# Substitutions in a minibinder against an Actinomycetes nitroreductase

Target, nitroreductase from Actinomycetes: MSDWNQQIIDEFRANGGDVRTNGFGRGLVLLHHRGARTGTERVSPVAGIRVDEDTWLAAASKGGAPDNPAWFHNLLAHPDVEIETPDDGTVPVRATQLVGAERDAAWARFTERSEGFRSYEQRTTRTIPVLQLTRRQA

Starting binder: NKRKLTMEEINALMDEMMPILTEAEHAGATDDELIAIFLRELAKLKKKKPEYDFSDFHRIAMNWFIN

Modelled complex:
Amino acid sequence: MSDWNQQIIDEFRANGGDVRTNGFGRGLVLLHHRGARTGTERVSPVAGIRVDEDTWLAAASKGGAPDNPAWFHNLLAHPDVEIETPDDGTVPVRATQLVGAERDAAWARFTERSEGFRSYEQRTTRTIPVLQLTRRQA
Amino acid sequence: NKRKLTMEEINALMDEMMPILTEAEHAGATDDELIAIFLRELAKLKKKKPEYDFSDFHRIAMNWFIN
Repeated sequence: MSDWNQQIIDEFRANGGDVRTNGFGRGLVLLHHRGARTGTERVSPVAGIRVDEDTWLAAASKGGAPDNPAWFHNLLAHPDVEIETPDDGTVPVRATQLVGAERDAAWARFTERSEGFRSYEQRTTRTIPVLQLTRRQA
Repeated sequence: NKRKLTMEEINALMDEMMPILTEAEHAGATDDELIAIFLRELAKLKKKKPEYDFSDFHRIAMNWFIN
């Protein structure tokens, strides 16, 4: 894990999910994910939007990079995970990849909130995956 | 009173930066090494065009390293 990601995680935890570094504000969740091949547990800060009491969206944007981030592949392999959230603390969730019109509607929530996400879409040829994270019973 | 970059200018800078970072990443650079490469290139841009505010570009580019 990079020093940058560790700094973000530490700030998130210290400030109740509010990350001033890089202007992330309350727009992140901390994703606990397990390596698809190794099973090694990891924690990654990712862009997240809460859509209702039981549902969050996470975008595998990686700044518009040409490859999907590792956490995306990990969640497909091990979809029952936990997220740390600004308002609800640690929440057990199940990840489901949105496709088609549902993915497009979810992605629009990200691009409506930030010009950066619109820039990422314009730069990459991959369709940026969006995962729905639904609260589950632990 | 520095001049803001337009989104078109930010996209152009990202288009220039992305191959450099992608090539280094594929060659095995760590995220910390990628950040160092980015910050070095950003410093060159600030020196070359000191009248511009690069904060929006910096913020947008740093998402490469967390998402």

All structures and binding effects described here were computed, not measured.

## 1. p.Asp15Gln, p.His58Ser, p.Trp64Thr

This mutant was predicted to bind more loosely than its parent, the starting design. In the parent, binder Trp64 had rested against target Ala65 and Pro66, while binder Asp15 and His58 only grazed target Arg123 and Asn22, respectively. The mutant could not be placed reliably, so its contacts offered no explanation. The parent was retained.

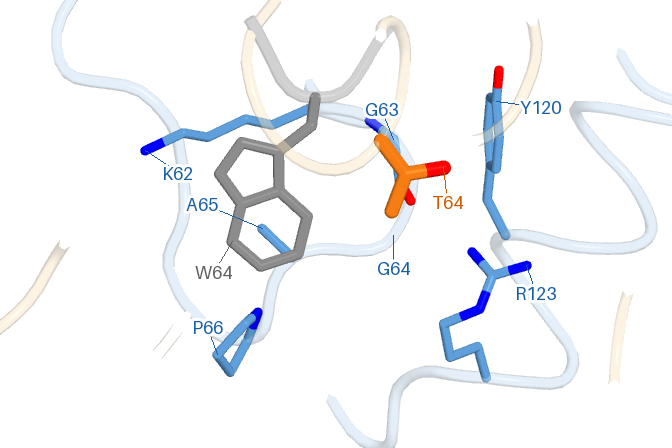
p.Trp64Thr laid onto the parent's pose near target Ala65 and Pro66, with the old side chain gray, the new one orange and target residues blue. Only one of the repeated predictions is pictured each time, with dashes for its possible hydrogen bonds; the text counts only contacts that most of the models share.

## 2. p.Met7Asp, p.Phe65Asp

Bearing these substitutions, the binder was modelled to bind less strongly, and they were dropped. Binder Met7 had lain against target Glu115, and the backbone of binder Phe65 had hydrogen-bonded to target Asn5. An aspartate near that glutamate might be repelled, but no dependable pose emerged to check this.

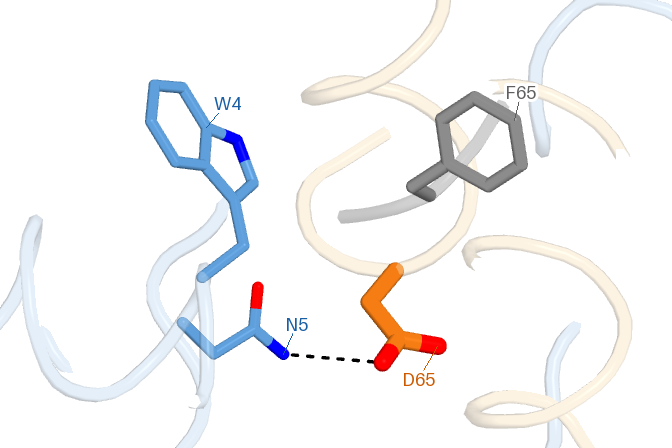
p.Phe65Asp with target Trp4 and Asn5.

## 3. p.Met18Val

By prediction, p.Met18Val left the binder holding the target about as tightly, and the parent stayed. In the binder's first helix, methionine had packed against target Arg123, which the shorter valine scarcely reached. A backbone hydrogen bond between binder Asn67 and target Lys62 also disappeared, at no evident cost.

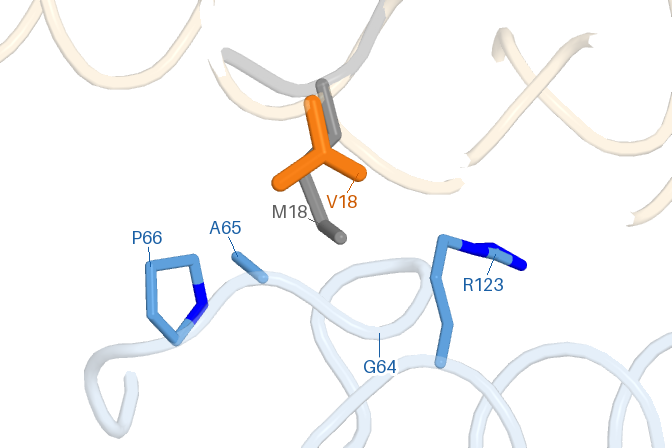
p.Met18Val beside target Ala65, Pro66 and Arg123.

## 4. p.Met14Tyr, p.Met18Glu

With this pair, the computed association seemed to hold. Both binder methionines had leaned on target Arg123. Binder Tyr14 kept that contact and added a hydrogen bond to the backbone of target Gly63, whereas binder Glu18 merely brushed target Pro66. Gain and loss may have cancelled, and neither substitution was kept.

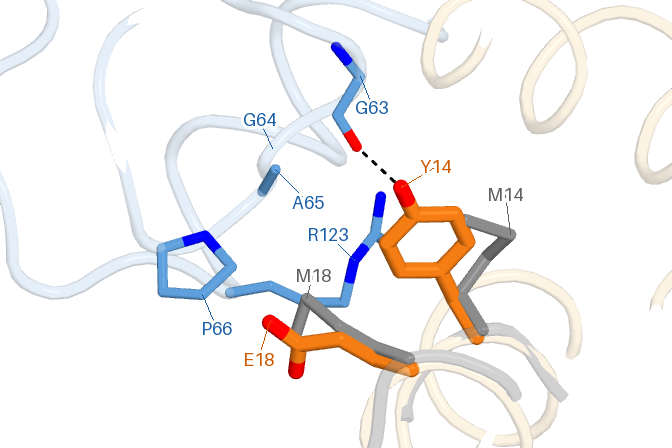
p.Met14Tyr and p.Met18Glu near target Gly63, Pro66 and Arg123.

## 5. p.Asp15Leu, p.Met18Ile, p.Trp64Phe

With these three in place, the binder underperformed the parent in predicted binding and was set aside. Binder Met18 and, marginally, Asp15 had contacted target Arg123, and binder Trp64 had covered target Ala65 and Pro66. The mutant's placement was too uncertain to show what replaced those contacts.

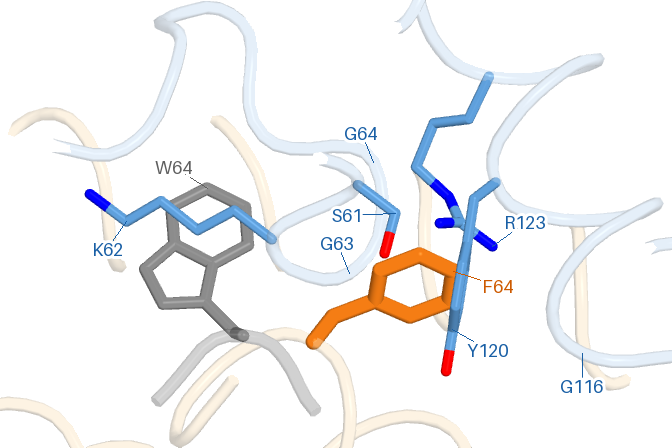
p.Trp64Phe laid onto the parent's pose, with target Lys62, Gly63, Tyr120 and Arg123.

## 6. p.Met18Val, p.Asp56Lys, p.Asn63Gly

This mutant was predicted to bind far more tightly and became the parent. In the binder's third helix, Asp56 had lacked a steady partner, but Lys56 formed a salt bridge with target Glu115. Binder Asn63 had packed against target Phe24 and Tyr120, hydrogen-bonding to the latter. Its glycine replacement instead bonded backbone to backbone with the target's own Gly63, perhaps because losing the side chain allowed a closer approach.

Binder Val18 met target Ala65 as well as Arg123, and binder Asn11 and Met14 gained contacts along the target helix bearing Tyr120, although binder Asp31, Trp64 and Phe65 lost contacts. Since p.Met18Val alone had been neutral, the gain presumably required one or both of the other substitutions.

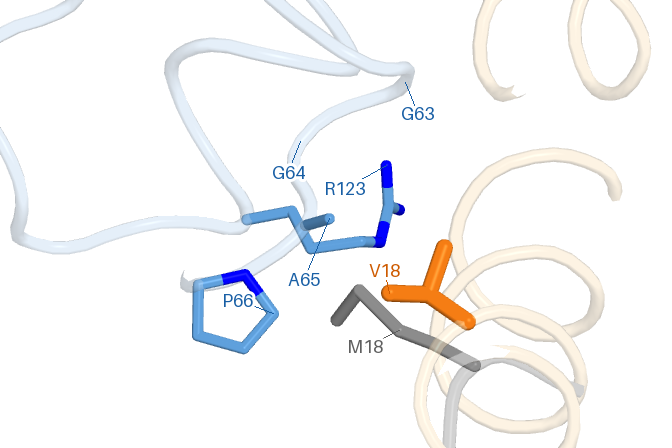
p.Met18Val among target Gly63, Ala65, Pro66 and Arg123.

## 7. p.Ile35Thr

Bearing p.Ile35Thr in its second helix, the binder was computed to bind more strongly, and the substitution was carried forward. Threonine lay against target Trp4 as isoleucine had, but binder Leu39 and His58 now reached that ring too. This repacking may have outweighed the contacts lost with target Asn22 and Gln122.

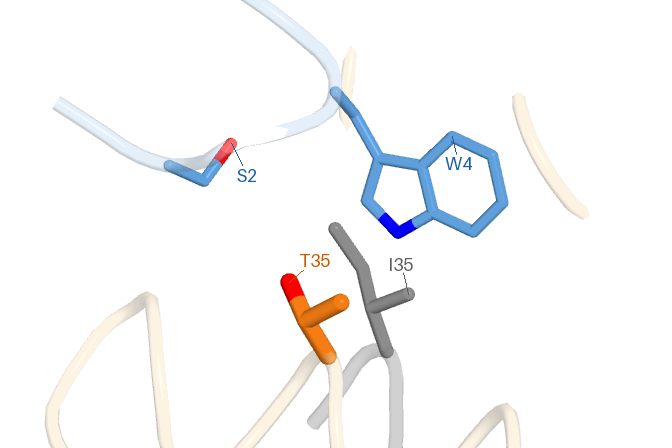
p.Ile35Thr with target Ser2 and Trp4.

## 8. p.Asp32Thr, p.Thr35Ser, p.Arg59Glu

These substitutions left the binder's expected grip about the same, so the parent stood. Binder Ser35 preserved the packing against target Trp4 and added a hydrogen bond to its backbone. Binder Glu59 only skimmed target Asn22 and Tyr120, where arginine had packed against the asparagine, possibly offsetting that gain. Binder position 32 made only glancing contact with the target's N-terminus either way.

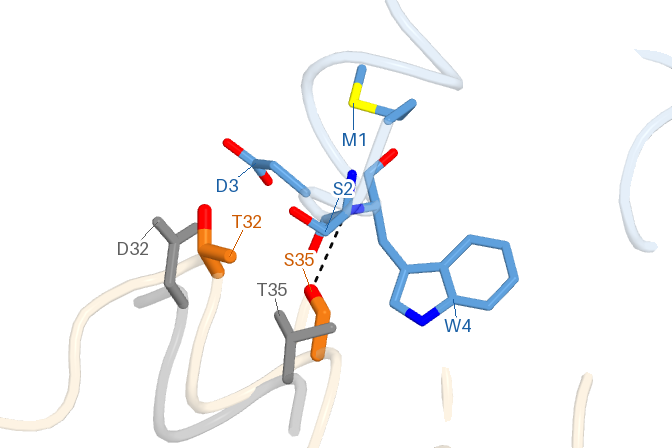
p.Asp32Thr and p.Thr35Ser beside target Met1 through Trp4.

## 9. p.Asp15Leu

With p.Asp15Leu, the modelled association deteriorated sharply, and the mutant was discarded. Binder Asp15, marginal in the starting design, formed a salt bridge with target Arg123 in this parent. Leucine hardly touched the arginine and could not pair with its charge, which probably accounted for the loss.

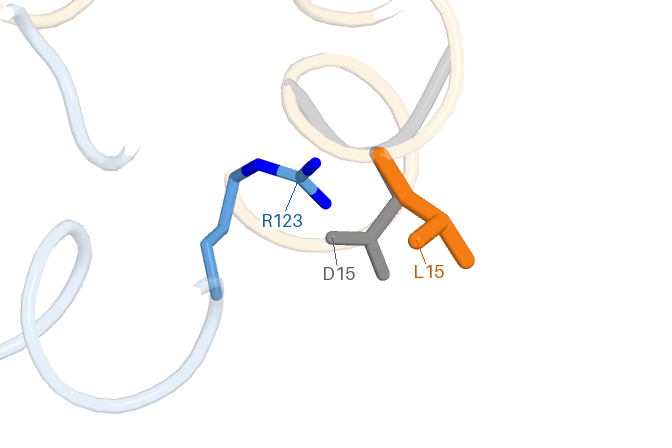
p.Asp15Leu opposite target Arg123.

## 10. p.Met7Arg

With p.Met7Arg in place, the binder fell below the parent in predicted binding and was not kept. Methionine's packing against target Glu115 gave way to a salt bridge, but the new arginine also sat near target Arg118. Repulsion between the positive charges, along with the lost packing, may have cost more than the bridge returned.

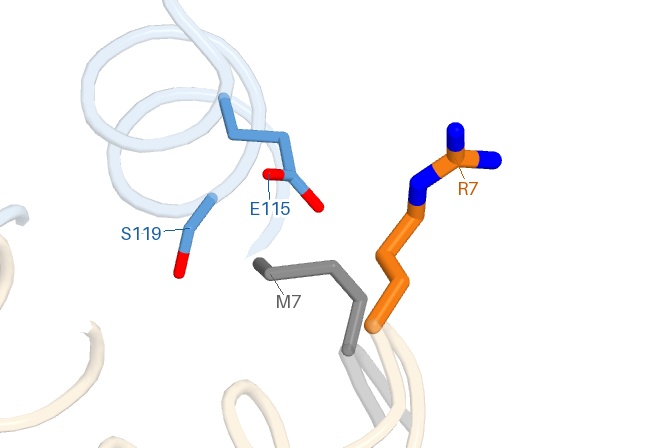
p.Met7Arg near target Glu115 and Ser119.

## 11. p.Ile60Tyr

The p.Ile60Tyr mutant was predicted to be a looser binder than the parent, which was retained. Binder Ile60 had sat against target Gly116 and Tyr120. Tyrosine kept the backbone hydrogen bond to target Tyr120, but its packing shifted to target Glu115 and Gly116. The large ring apparently suited this stretch of helix less well than a compact, branched side chain.

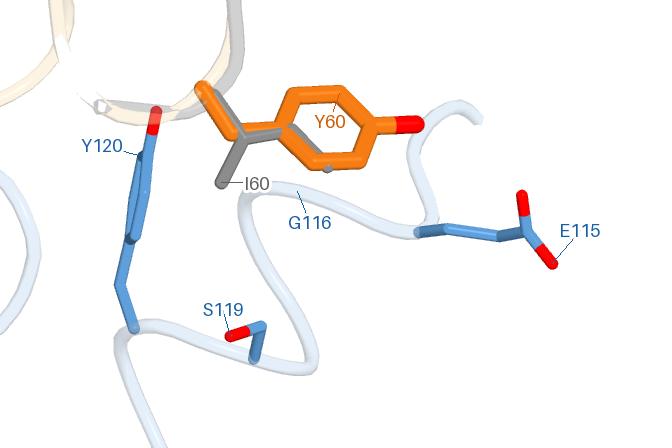
p.Ile60Tyr with target Glu115, Gly116, Ser119 and Tyr120.

## 12. p.Thr35Met, p.Trp64Tyr

Bearing both substitutions, the binder was modelled to bind more strongly and became the parent. Binder Met35 stayed against target Trp4, which gained contact with binder Phe65 while losing binder Leu39 and His58. Binder Tyr64 retained tryptophan's contact with target Lys62 and also reached target Ala65. A better fit at either site was plausible, but neither substitution was tested alone.

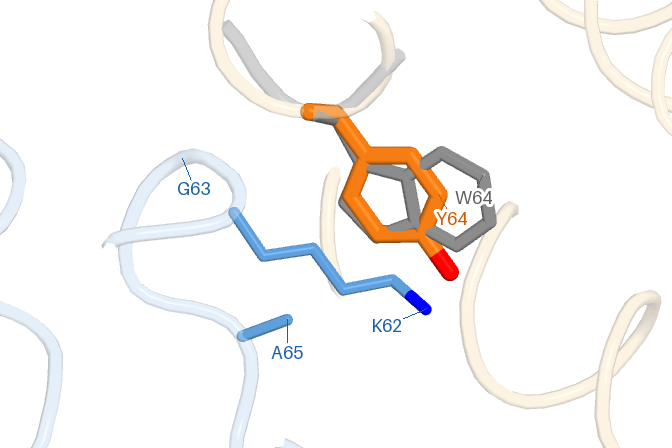
p.Trp64Tyr beside target Lys62, Gly63 and Ala65.

## 13. p.Lys56Arg, p.Phe65Tyr

By prediction, this pair left the binder attached less tightly, and it was dropped. Binder position 56 still formed a salt bridge with target Glu115, and binder position 65 still lay on target Trp4. Hydrogen bonding to the backbone of target Ala47 passed from binder Asn67 to Ile66. These small differences did not clearly explain the decline.

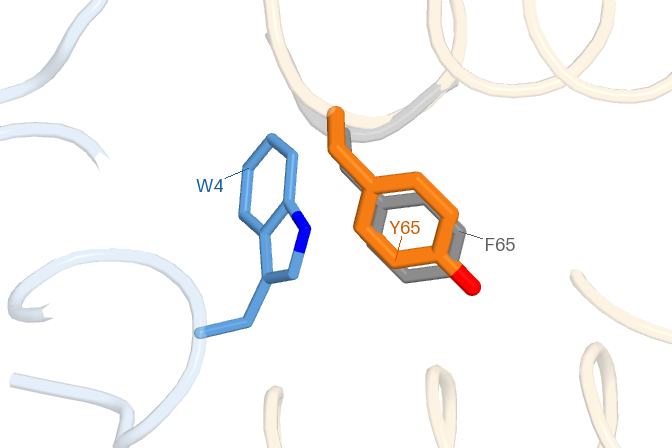
p.Phe65Tyr next to target Trp4.

## 14. p.Met14Glu, p.Val18Tyr, p.Asn67Ile

With these substitutions, the computed association worsened greatly, and the parent stayed. Binder Glu14 lost methionine's packing against target Tyr120 but gained a salt bridge to target Arg123 and a hydrogen bond to target Ser119. Binder Tyr18 kept valine's partners and extended to target Gly63 and Gly64.

At the binder's C-terminus, Asn67 had hydrogen-bonded to the backbone of target Ala47 and, through its own backbone, to target Ser61, Lys62 and Trp71. Isoleucine packed against target Ala47 and Phe117 but kept only the bond to target Lys62. Losing this polar network was a plausible cause, though inseparable from the other changes.

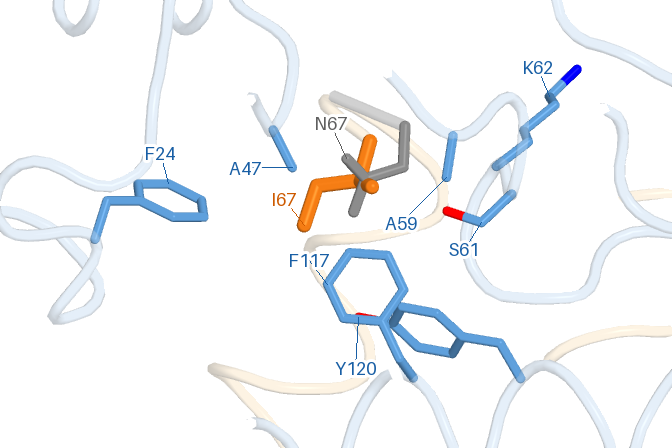
p.Asn67Ile among target Ala47, Ser61, Lys62 and Phe117.

## 15. p.Pro19Lys

With p.Pro19Lys in place, the binder roughly matched the parent in predicted binding and did not replace it. Neither residue at this first-helix position made lasting contact with the target. Removing a proline can stabilize a helix, but no benefit appeared here.

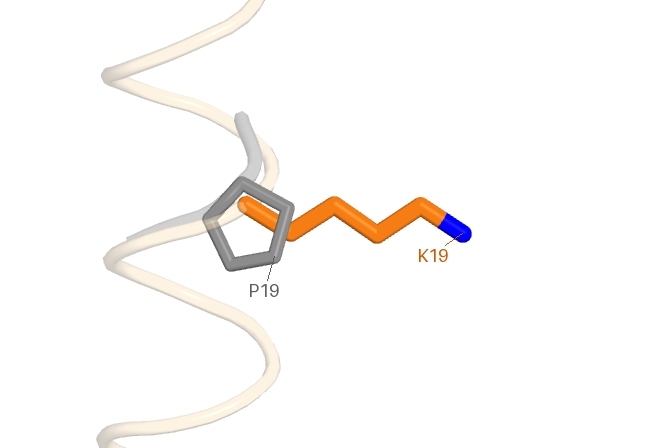
p.Pro19Lys, with no target residue near enough to be drawn.

## 16. p.Glu25Asp, p.Gly63Ala

This mutant was predicted to bind far more loosely than the parent and was discarded. Binder Asp25, though shorter than glutamate, preserved the salt bridge with target Lys62. Binder Ala63 touched target Tyr120 but lost glycine's backbone bond to target Gly63, and binder Asn67 switched a hydrogen bond from target Ala47 to Ala59. Even a methyl group may have held the backbones apart, as asparagine perhaps had, although p.Glu25Asp could also have contributed.

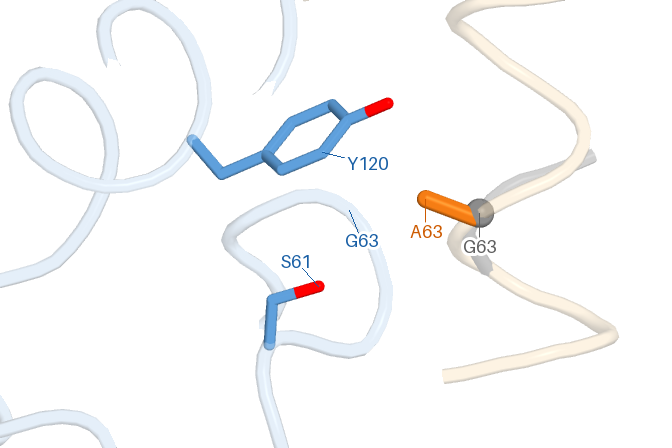
Binder p.Gly63Ala with target Ser61, Gly63 and Tyr120.

## What the predictions favored

The best design was mutant 12, predicted to bind far more tightly than the start, with a confidently modelled interface. Relative to the start, it carried p.Met18Val, p.Ile35Met, p.Asp56Lys, p.Asn63Gly and p.Trp64Tyr.

Final binder: NKRKLTMEEINALMDEMVPILTEAEHAGATDDELMAIFLRELAKLKKKKPEYDFSKFHRIAMGYFIN

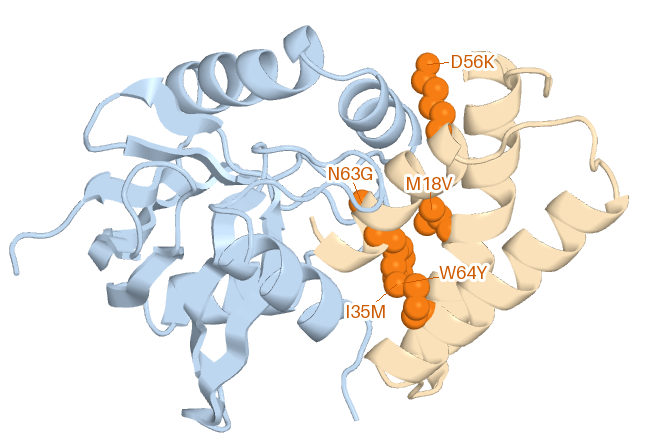
The final complex, with the target pale blue, the binder pale orange and side chains differing from the start as orange spheres.

The predictions favored complementary charges: binder Asp15 against target Arg123, the best-supported pairing, along with binder Lys56 against target Glu115 and binder Glu25 against target Lys62. Nonpolar binder Met7, Met14, Val18 and Ile60 lined the target helix from Glu115 to Arg123, while binder Met35, Met62, Phe65 and Ile66 gathered around target Trp4. Along the target loop from Ser61 to Ala65, the favored binder offered glycine at 63 for backbone pairing, an aromatic ring at 64 and a hydrogen-bonding asparagine at 67, though these preferences rested on combined substitutions.

The clearest things to avoid in the binder were leucine in place of Asp15, arginine at 7 and tyrosine at 60. Less certainly, the predictions also argued against adding a side chain at 63 or making position 67 hydrophobic.